# Side-chain choices in a minibinder against a predicted thioesterase

The target is a predicted thioesterase, or possibly one domain of it.

Target sequence: MRHDVTETDTAIALGSGDVPVLATPRLIAWLEAATVRAAAPLLAPGQTTVGTAIRVAHVRATPVGGWVSVTAQAPEGAEGRRLTFRVQAVDGHGREIASGEVDRVVVDRDRFLTSAAD

Starting binder sequence: SIHRGRFRFPPGTSPNRIFAKMDKGQWRPGPEARLEIAIRIEDGSTILEFETENAALAAELNRLLEEFLNQ

Backbone model:
């Protein structure tokens, strides 16, 4: 999934004066969204996933006007209901800017929503 | 010179709300800023840990996350 880096995606949008580069929390949100998409083919009707852990290193700045490609690799095998995704982001020059893991747990959608409302 | 932080948030604290707080901070980005973040649920509480060699980034994250806890 390609994401263009705009001024609203930067640390400057959150403060002042520095070089306008992609903020780490925004990048992590894009990586997590990639795991939602990667999980969808693995689910039965009535199932969804919830994120339970994130372990990501952000190692390279990406300026406004650049773009980022995010990928999530689904797990090879099951560990019960837990799914661990390998995630990566690369910039428009093919350089790695982030990598790590996102854990998701498969849940029944209706049962989870009833519990979360309590 | 590794700077670390570890925060425990009250049960029911959404990781997305924590990320929204961090997203509003004033960061001092560098061309090679390295930040490792881990978030997990432990006994119903959200645990956030971070690690960086960038002292200014660590100071800003500590400030933002302390503000979150004190609201």
């Amino acid at each position: 999934m390609r994401h263009d880096v705009t001024e609203t995606d930067t640390a400057i949008a959150l403060g002042s004066g520095d070089v306008p580069v992609l903020a780490t929390p925004r990048l992590i949100a894009w990586l997590e969204a990639a795991t939602v998409r990667a999980a969808a083919p693995l689910l039965a009707p009535g199932q969804t996933t919830v994120g339970t852990a994130i372990r990501v290193a952000h190692v390279r700045a990406t300026p406004v006007g650049g773009w980022v490609s995010v990928t999530a690799q689904a797990p090879e095998g099951a560990e019960g209901r837990r799914l661990t995704f390998r995630v990566q982001a690369v910039d428009g020059h093919g350089r790695e800017i982030a990598s790590g893991e996102v854990d998701r747990v498969v849940v029944d959608r209706d049962r989870f929503l009833t519990s979360a409302a309590d | 010179s590794i700077h670390r932080g570890r925060f425990r948030f009250p049960p029911g604290t959404s990781p997305n709300r924590i990320f929204a707080k961090m997203d509003k901070g004033q960061w001092r980005p560098g061309p090679e800023a390295r930040l490792e973040i881990a978030i997990r649920i432990e006994d119903g509480s959200t645990i956030l840990e971070f690690e960086t060699e960038n002292a200014a980034l660590a100071a800003e994250l500590n400030r933002l996350l302390e503000e979150f806890l004190n609201q």

All structures and changes in binding described here come from computation, not measurement.

## 1. What does M22→R/G25→K do to the binder?

These mutations add positive charges in the first helix and the following loop. The starting design has no reliable placement on the target, so its contacts are unknown. The variant ranks about the same and is not kept. Its placement is also uncertain.

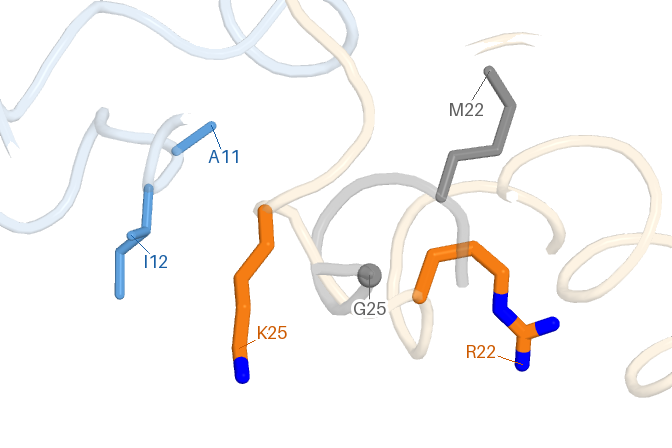
M22→R/G25→K near target A11 and I12, with old side chains in gray, new ones in orange and target residues in blue. Dashes in these pictures mark polar contacts in a single prediction; only those that persist from model to model count as bonds in the text.

## 2. How does P15→I/K24→G compare?

Both binder residues lie in the first helix, with no known target partners. The predicted effect is neutral, and the starting design stays. Neither new residue makes a consistent contact with the target.

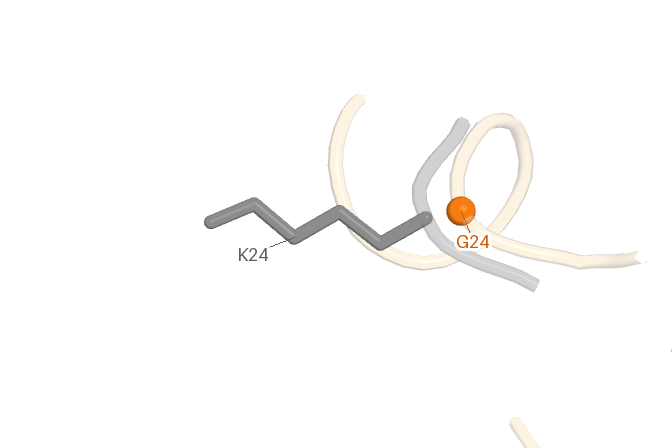
K24→G, with no target residue near enough to draw.

## 3. What happens with L35→S?

A hydrophobic residue in the binder's second strand, its contacts unknown, becomes small and polar. The variant ranks worse. No dependable pose explains why, though serine may support the strand less well.

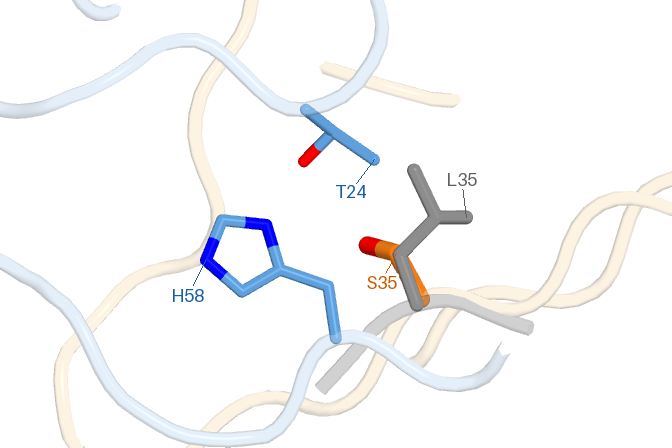
L35→S beside target T24 and H58.

## 4. What is the effect of I37→W?

Binder I37, also on the second strand and without assigned contacts, becomes a bulky aromatic. The modelled interaction gets weaker. The binder's position remains too uncertain to reveal a cause.

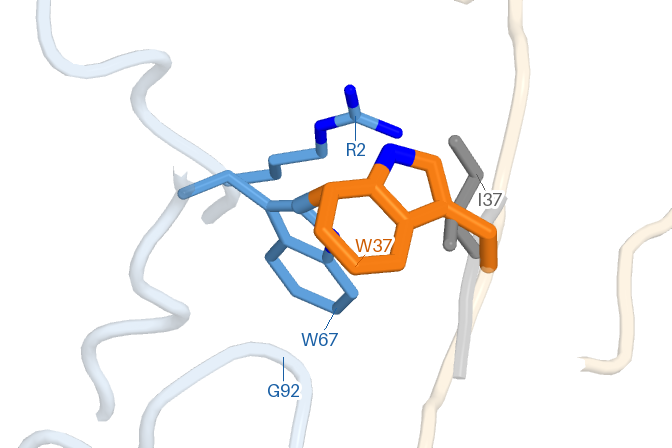
I37→W near target R2, W67 and G92, with the old binder overlaid on the new pose.

## 5. What about I37→D?

The same isoleucine now gives way to a short acidic side chain. This variant is inferior by the score. Its contacts cannot be trusted, but aspartate generally suits strands less well than isoleucine does, which may contribute.

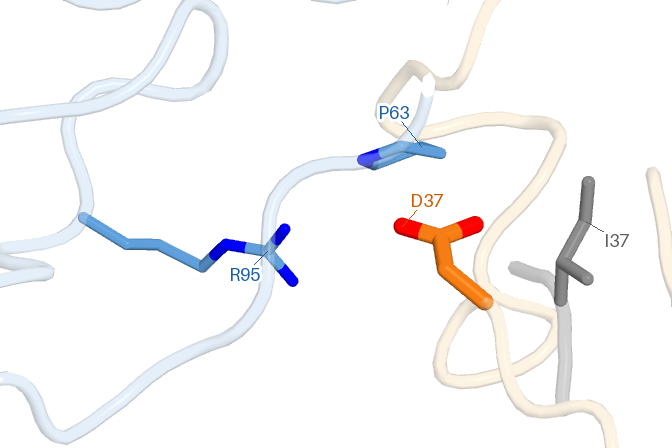
I37→D near target P63 and R95, with the old binder overlaid on the new pose.

## 6. Does the charge reversal E36→R matter?

Binder E36 sits on the second strand, with no established partners. Predicted affinity is essentially unchanged, and the pose stays unresolved. The starting sequence is still the best design so far.

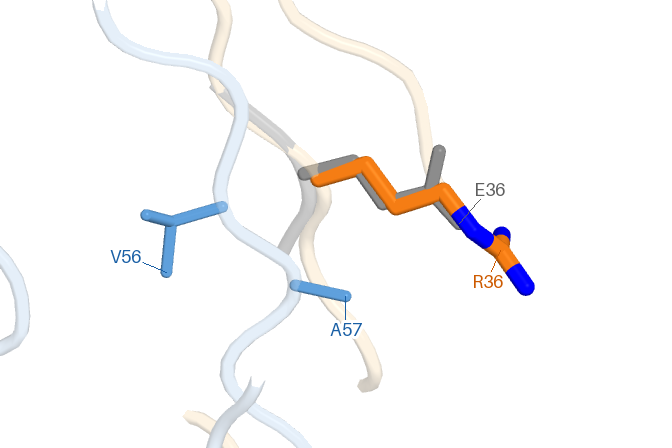
E36→R beside target V56 and A57.

## 7. How does W27→I/E36→Y fare?

The binder's loop tryptophan shrinks to isoleucine, and its strand glutamate becomes aromatic. Neither old residue has known contacts. The modelled interaction gets much stronger, and both mutations are carried forward.

The binder now has a defined pose. Its I27 forms a backbone hydrogen bond with target T24, while Y36 lies against target strand residues R55, V56 and A57. The ring may provide a broad packing surface, and isoleucine may fit the loop more easily, but the gain cannot be assigned to either mutation alone.

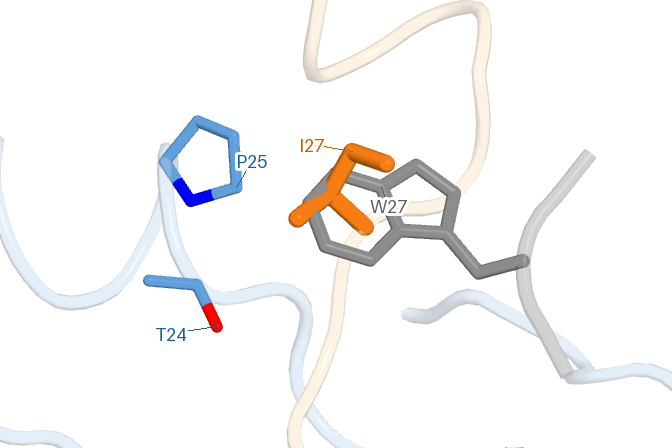
W27→I near target T24 and P25, with the old binder overlaid on the new pose.

## 8. What follows from R28→E?

In the best design so far, binder loop residue R28 rests against target A11, A13 and V21. Reversing its charge leaves the ranking about level, so arginine stays. Glutamate packs only against V21, and the sign of the charge appears to matter little here.

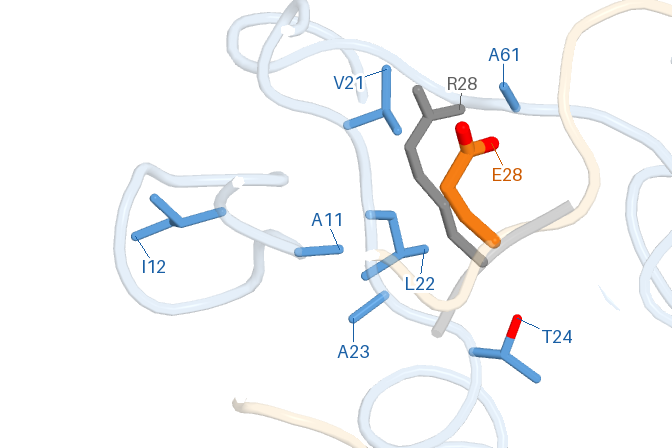
R28→E among target residues including A11, I12 and V21.

## 9. Does I39→L make a difference?

Binder I39, on the second strand, shares a backbone hydrogen bond with target I54. Predicted affinity is higher with leucine, which is kept. The same bond remains, so the contacts do not explain the gain. Leucine's different branching may fit more comfortably beside I54.

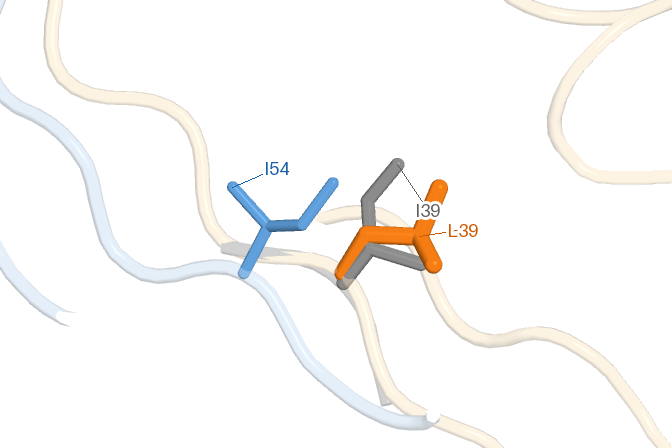
I39→L next to target I54.

## 10. What does Y36→M/I37→D change?

On the binder's second strand, Y36 covers target R55, V56 and A57, while I37 touches target I28 and pairs with the backbone of V56. The variant ranks far worse and has no reliable pose. Losing the ring and placing a charge beside hydrophobic I28 could both contribute, though their effects are not separated here.

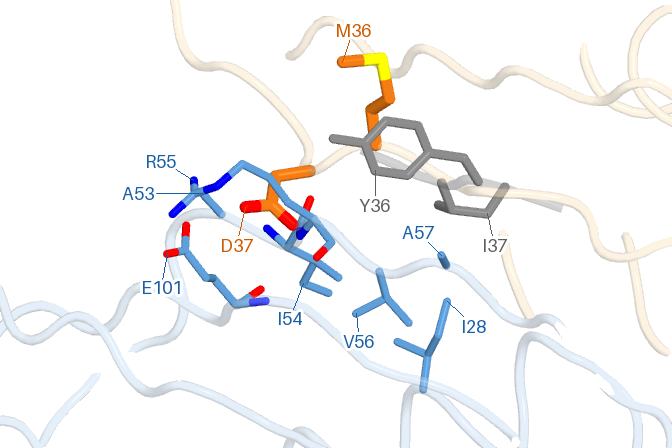
Y36→M/I37→D overlaid on the earlier pose, near target I28, R55, V56 and A57.

## 11. How does the binder respond to D23→Y?

D23, in the binder's first helix, contacts target P25 and forms a salt bridge with target R26. The predicted effect is strongly negative, and the binder's placement becomes uncertain. Tyrosine cannot supply the negative charge that pairs with R26, and its bulk may also be hard to accommodate.

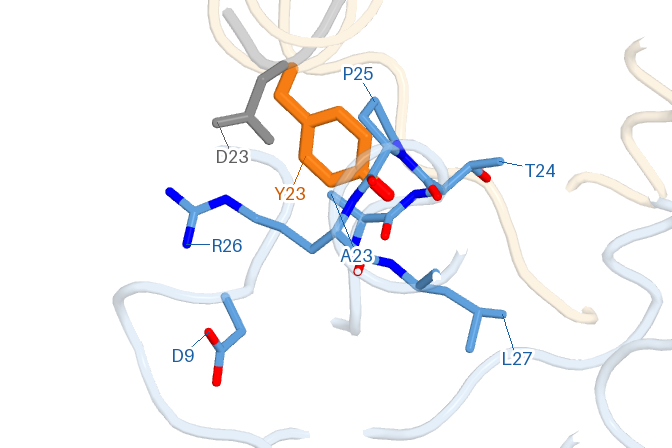
D23→Y overlaid on the earlier pose, near target T24, P25 and R26.

## 12. Where does L35→Y rank?

Binder strand residue L35 sits against target T24 and makes a backbone hydrogen bond with target H58. The variant is far inferior by the score.

The binder shifts, so that Y35 pairs with the backbone of target T52 and I54, touches A53 and hydrogen-bonds to R55. Meanwhile, binder F19 loses its packing with target I28 and I54, and binder M22 leaves target P25. The ring probably fits poorly in leucine's place, and its new bonds do not seem to repay the lost helix contacts.

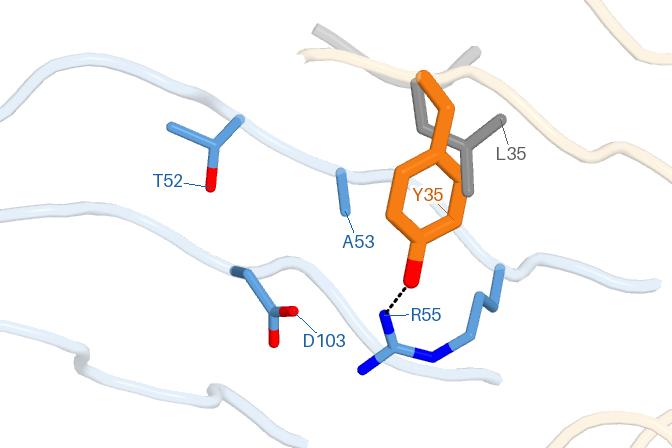
L35→Y near target T52, A53, R55 and D103, with the old binder overlaid on the new pose.

## 13. What comes of I27→G?

Binder loop residue I27 bonds to the backbone of target T24 and leans on target P25. With glycine, predicted affinity is much lower.

The pose moves, leaving G27 only grazing target A11 and D18. Binder M22 loses target P25, and binder R28 loses both its contact with A11 and a salt bridge to D18. Removing the side chain and making the loop more flexible probably loosens an anchor point.

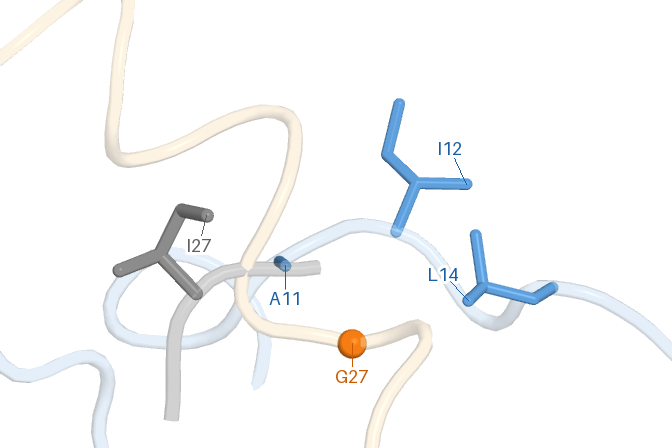
I27→G near target A11, I12 and L14, with the old binder overlaid on the new pose.

## 14. What does G25→Y do?

G25, in the same binder loop, only brushes target A11. The modelled interaction gets far weaker with tyrosine, and no clear pose emerges. The bound loop may need glycine's small size or unusual backbone angles. Lysine here made no evident difference in variant 1, but that was a paired mutation in a binder with no defined pose to lose.

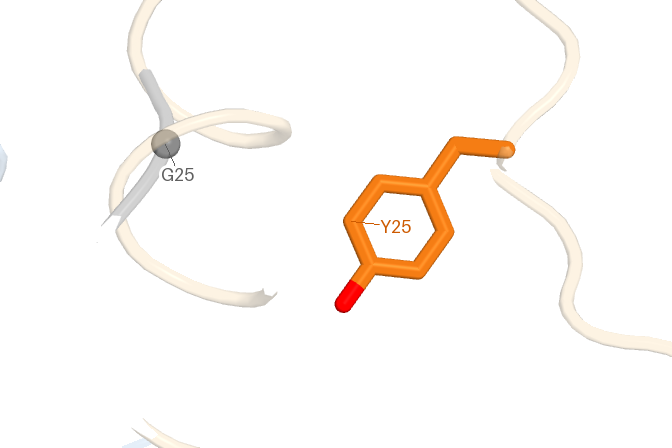
G25→Y overlaid on the earlier pose, with no target residue close enough to show.

## 15. And the combination G25→Y/Y36→W?

The loop mutation near target A11 now comes with a larger ring at binder position 36, where tyrosine contacts target R55, V56 and A57. The variant ranks far worse than the best design so far and cannot be placed reliably. Since G25→Y alone causes a large drop, this says little about tryptophan.

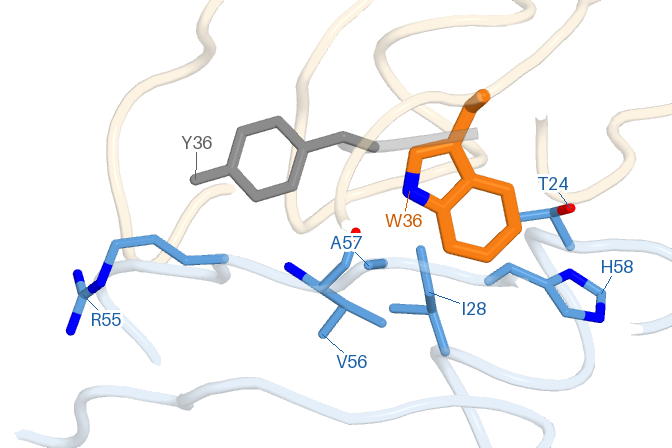
Y36→W overlaid on the earlier pose, near target R55, V56, A57 and H58.

## 16. How does R28→A compare?

Binder loop residue R28 contacts target A11 and V21 and forms a salt bridge with target D18. The alanine variant is superior by the score and becomes the best design so far.

A28 lightly touches target A11, A13, V21, L22, A23 and T24. A small nonpolar group may suit this largely nonpolar patch better than either arginine or glutamate, even at the cost of a salt bridge.

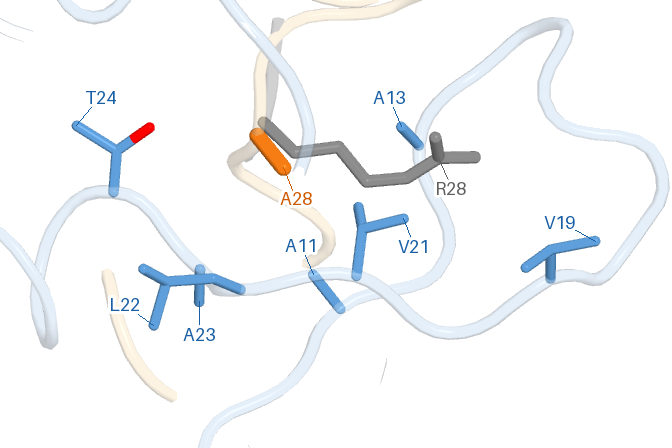
R28→A among target residues including A11, A13, V21 and T24.

## 17. What does I37→W do in this background?

Binder strand residue I37 packs against target I28 and shares a backbone hydrogen bond with target V56. Predicted affinity is much lower with tryptophan, so isoleucine stays.

W37 retains both contacts, but binder D23 no longer packs against target R26. The large ring may disturb how the binder's helix sits, although so small a change in contacts only partly explains the drop.

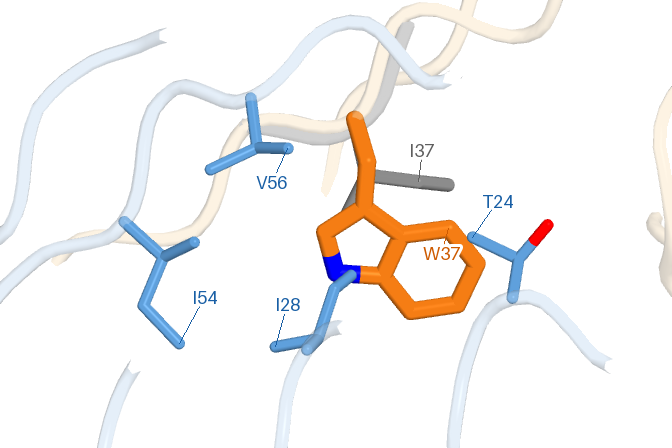
I37→W beside target T24, I28, I54 and V56.

## What does this target want from a binder?

The best design overall is variant 16, carrying W27→I/R28→A/E36→Y/I39→L. It ranks far better than the start and has a confidently predicted interface.

Final binder sequence: SIHRGRFRFPPGTSPNRIFAKMDKGQIAPGPEARLYIALRIEDGSTILEFETENAALAAELNRLLEEFLNQ

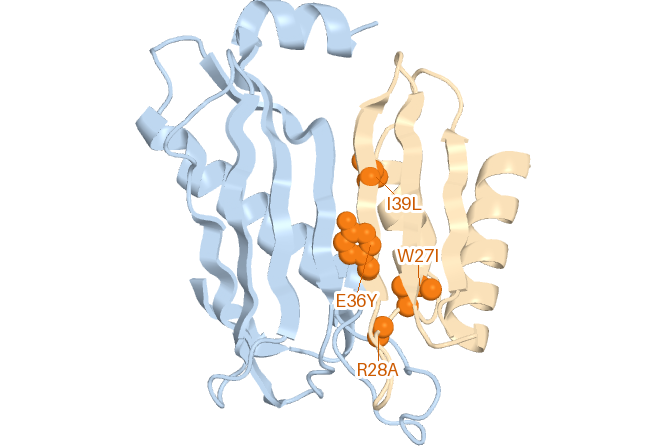
The final complex, with the target pale blue, the binder pale orange and side chains that differ from the start as orange spheres.

The predictions favor a binder strand that pairs with the target's strand, with backbone hydrogen bonds from binder L35, I37, L39 and I41 to target H58, V56, I54 and T52, respectively. Medium-sized aliphatic side chains fare best among those tried: leucine at 35 and 39, and isoleucine at 37. Binder Y36 spreads over target R55 to A57, though its contribution is never isolated.

In the binder's first helix, hydrophobic F19 covers target I28 and I54, M22 meets target P25, and acidic D23 pairs with target R26. In the following loop, the predictions favor glycine at 25, isoleucine at 27 and alanine at 28. Around this core, binder Q26, P29, P31 and R34 contact target I12, H58, G15 and V59, respectively, and binder N54 and A56 meet target L14.

The predictions disfavor bulky aromatics at binder positions 23, 25, 35 and 37, glycine at 27, serine at 35 and aspartate at 37.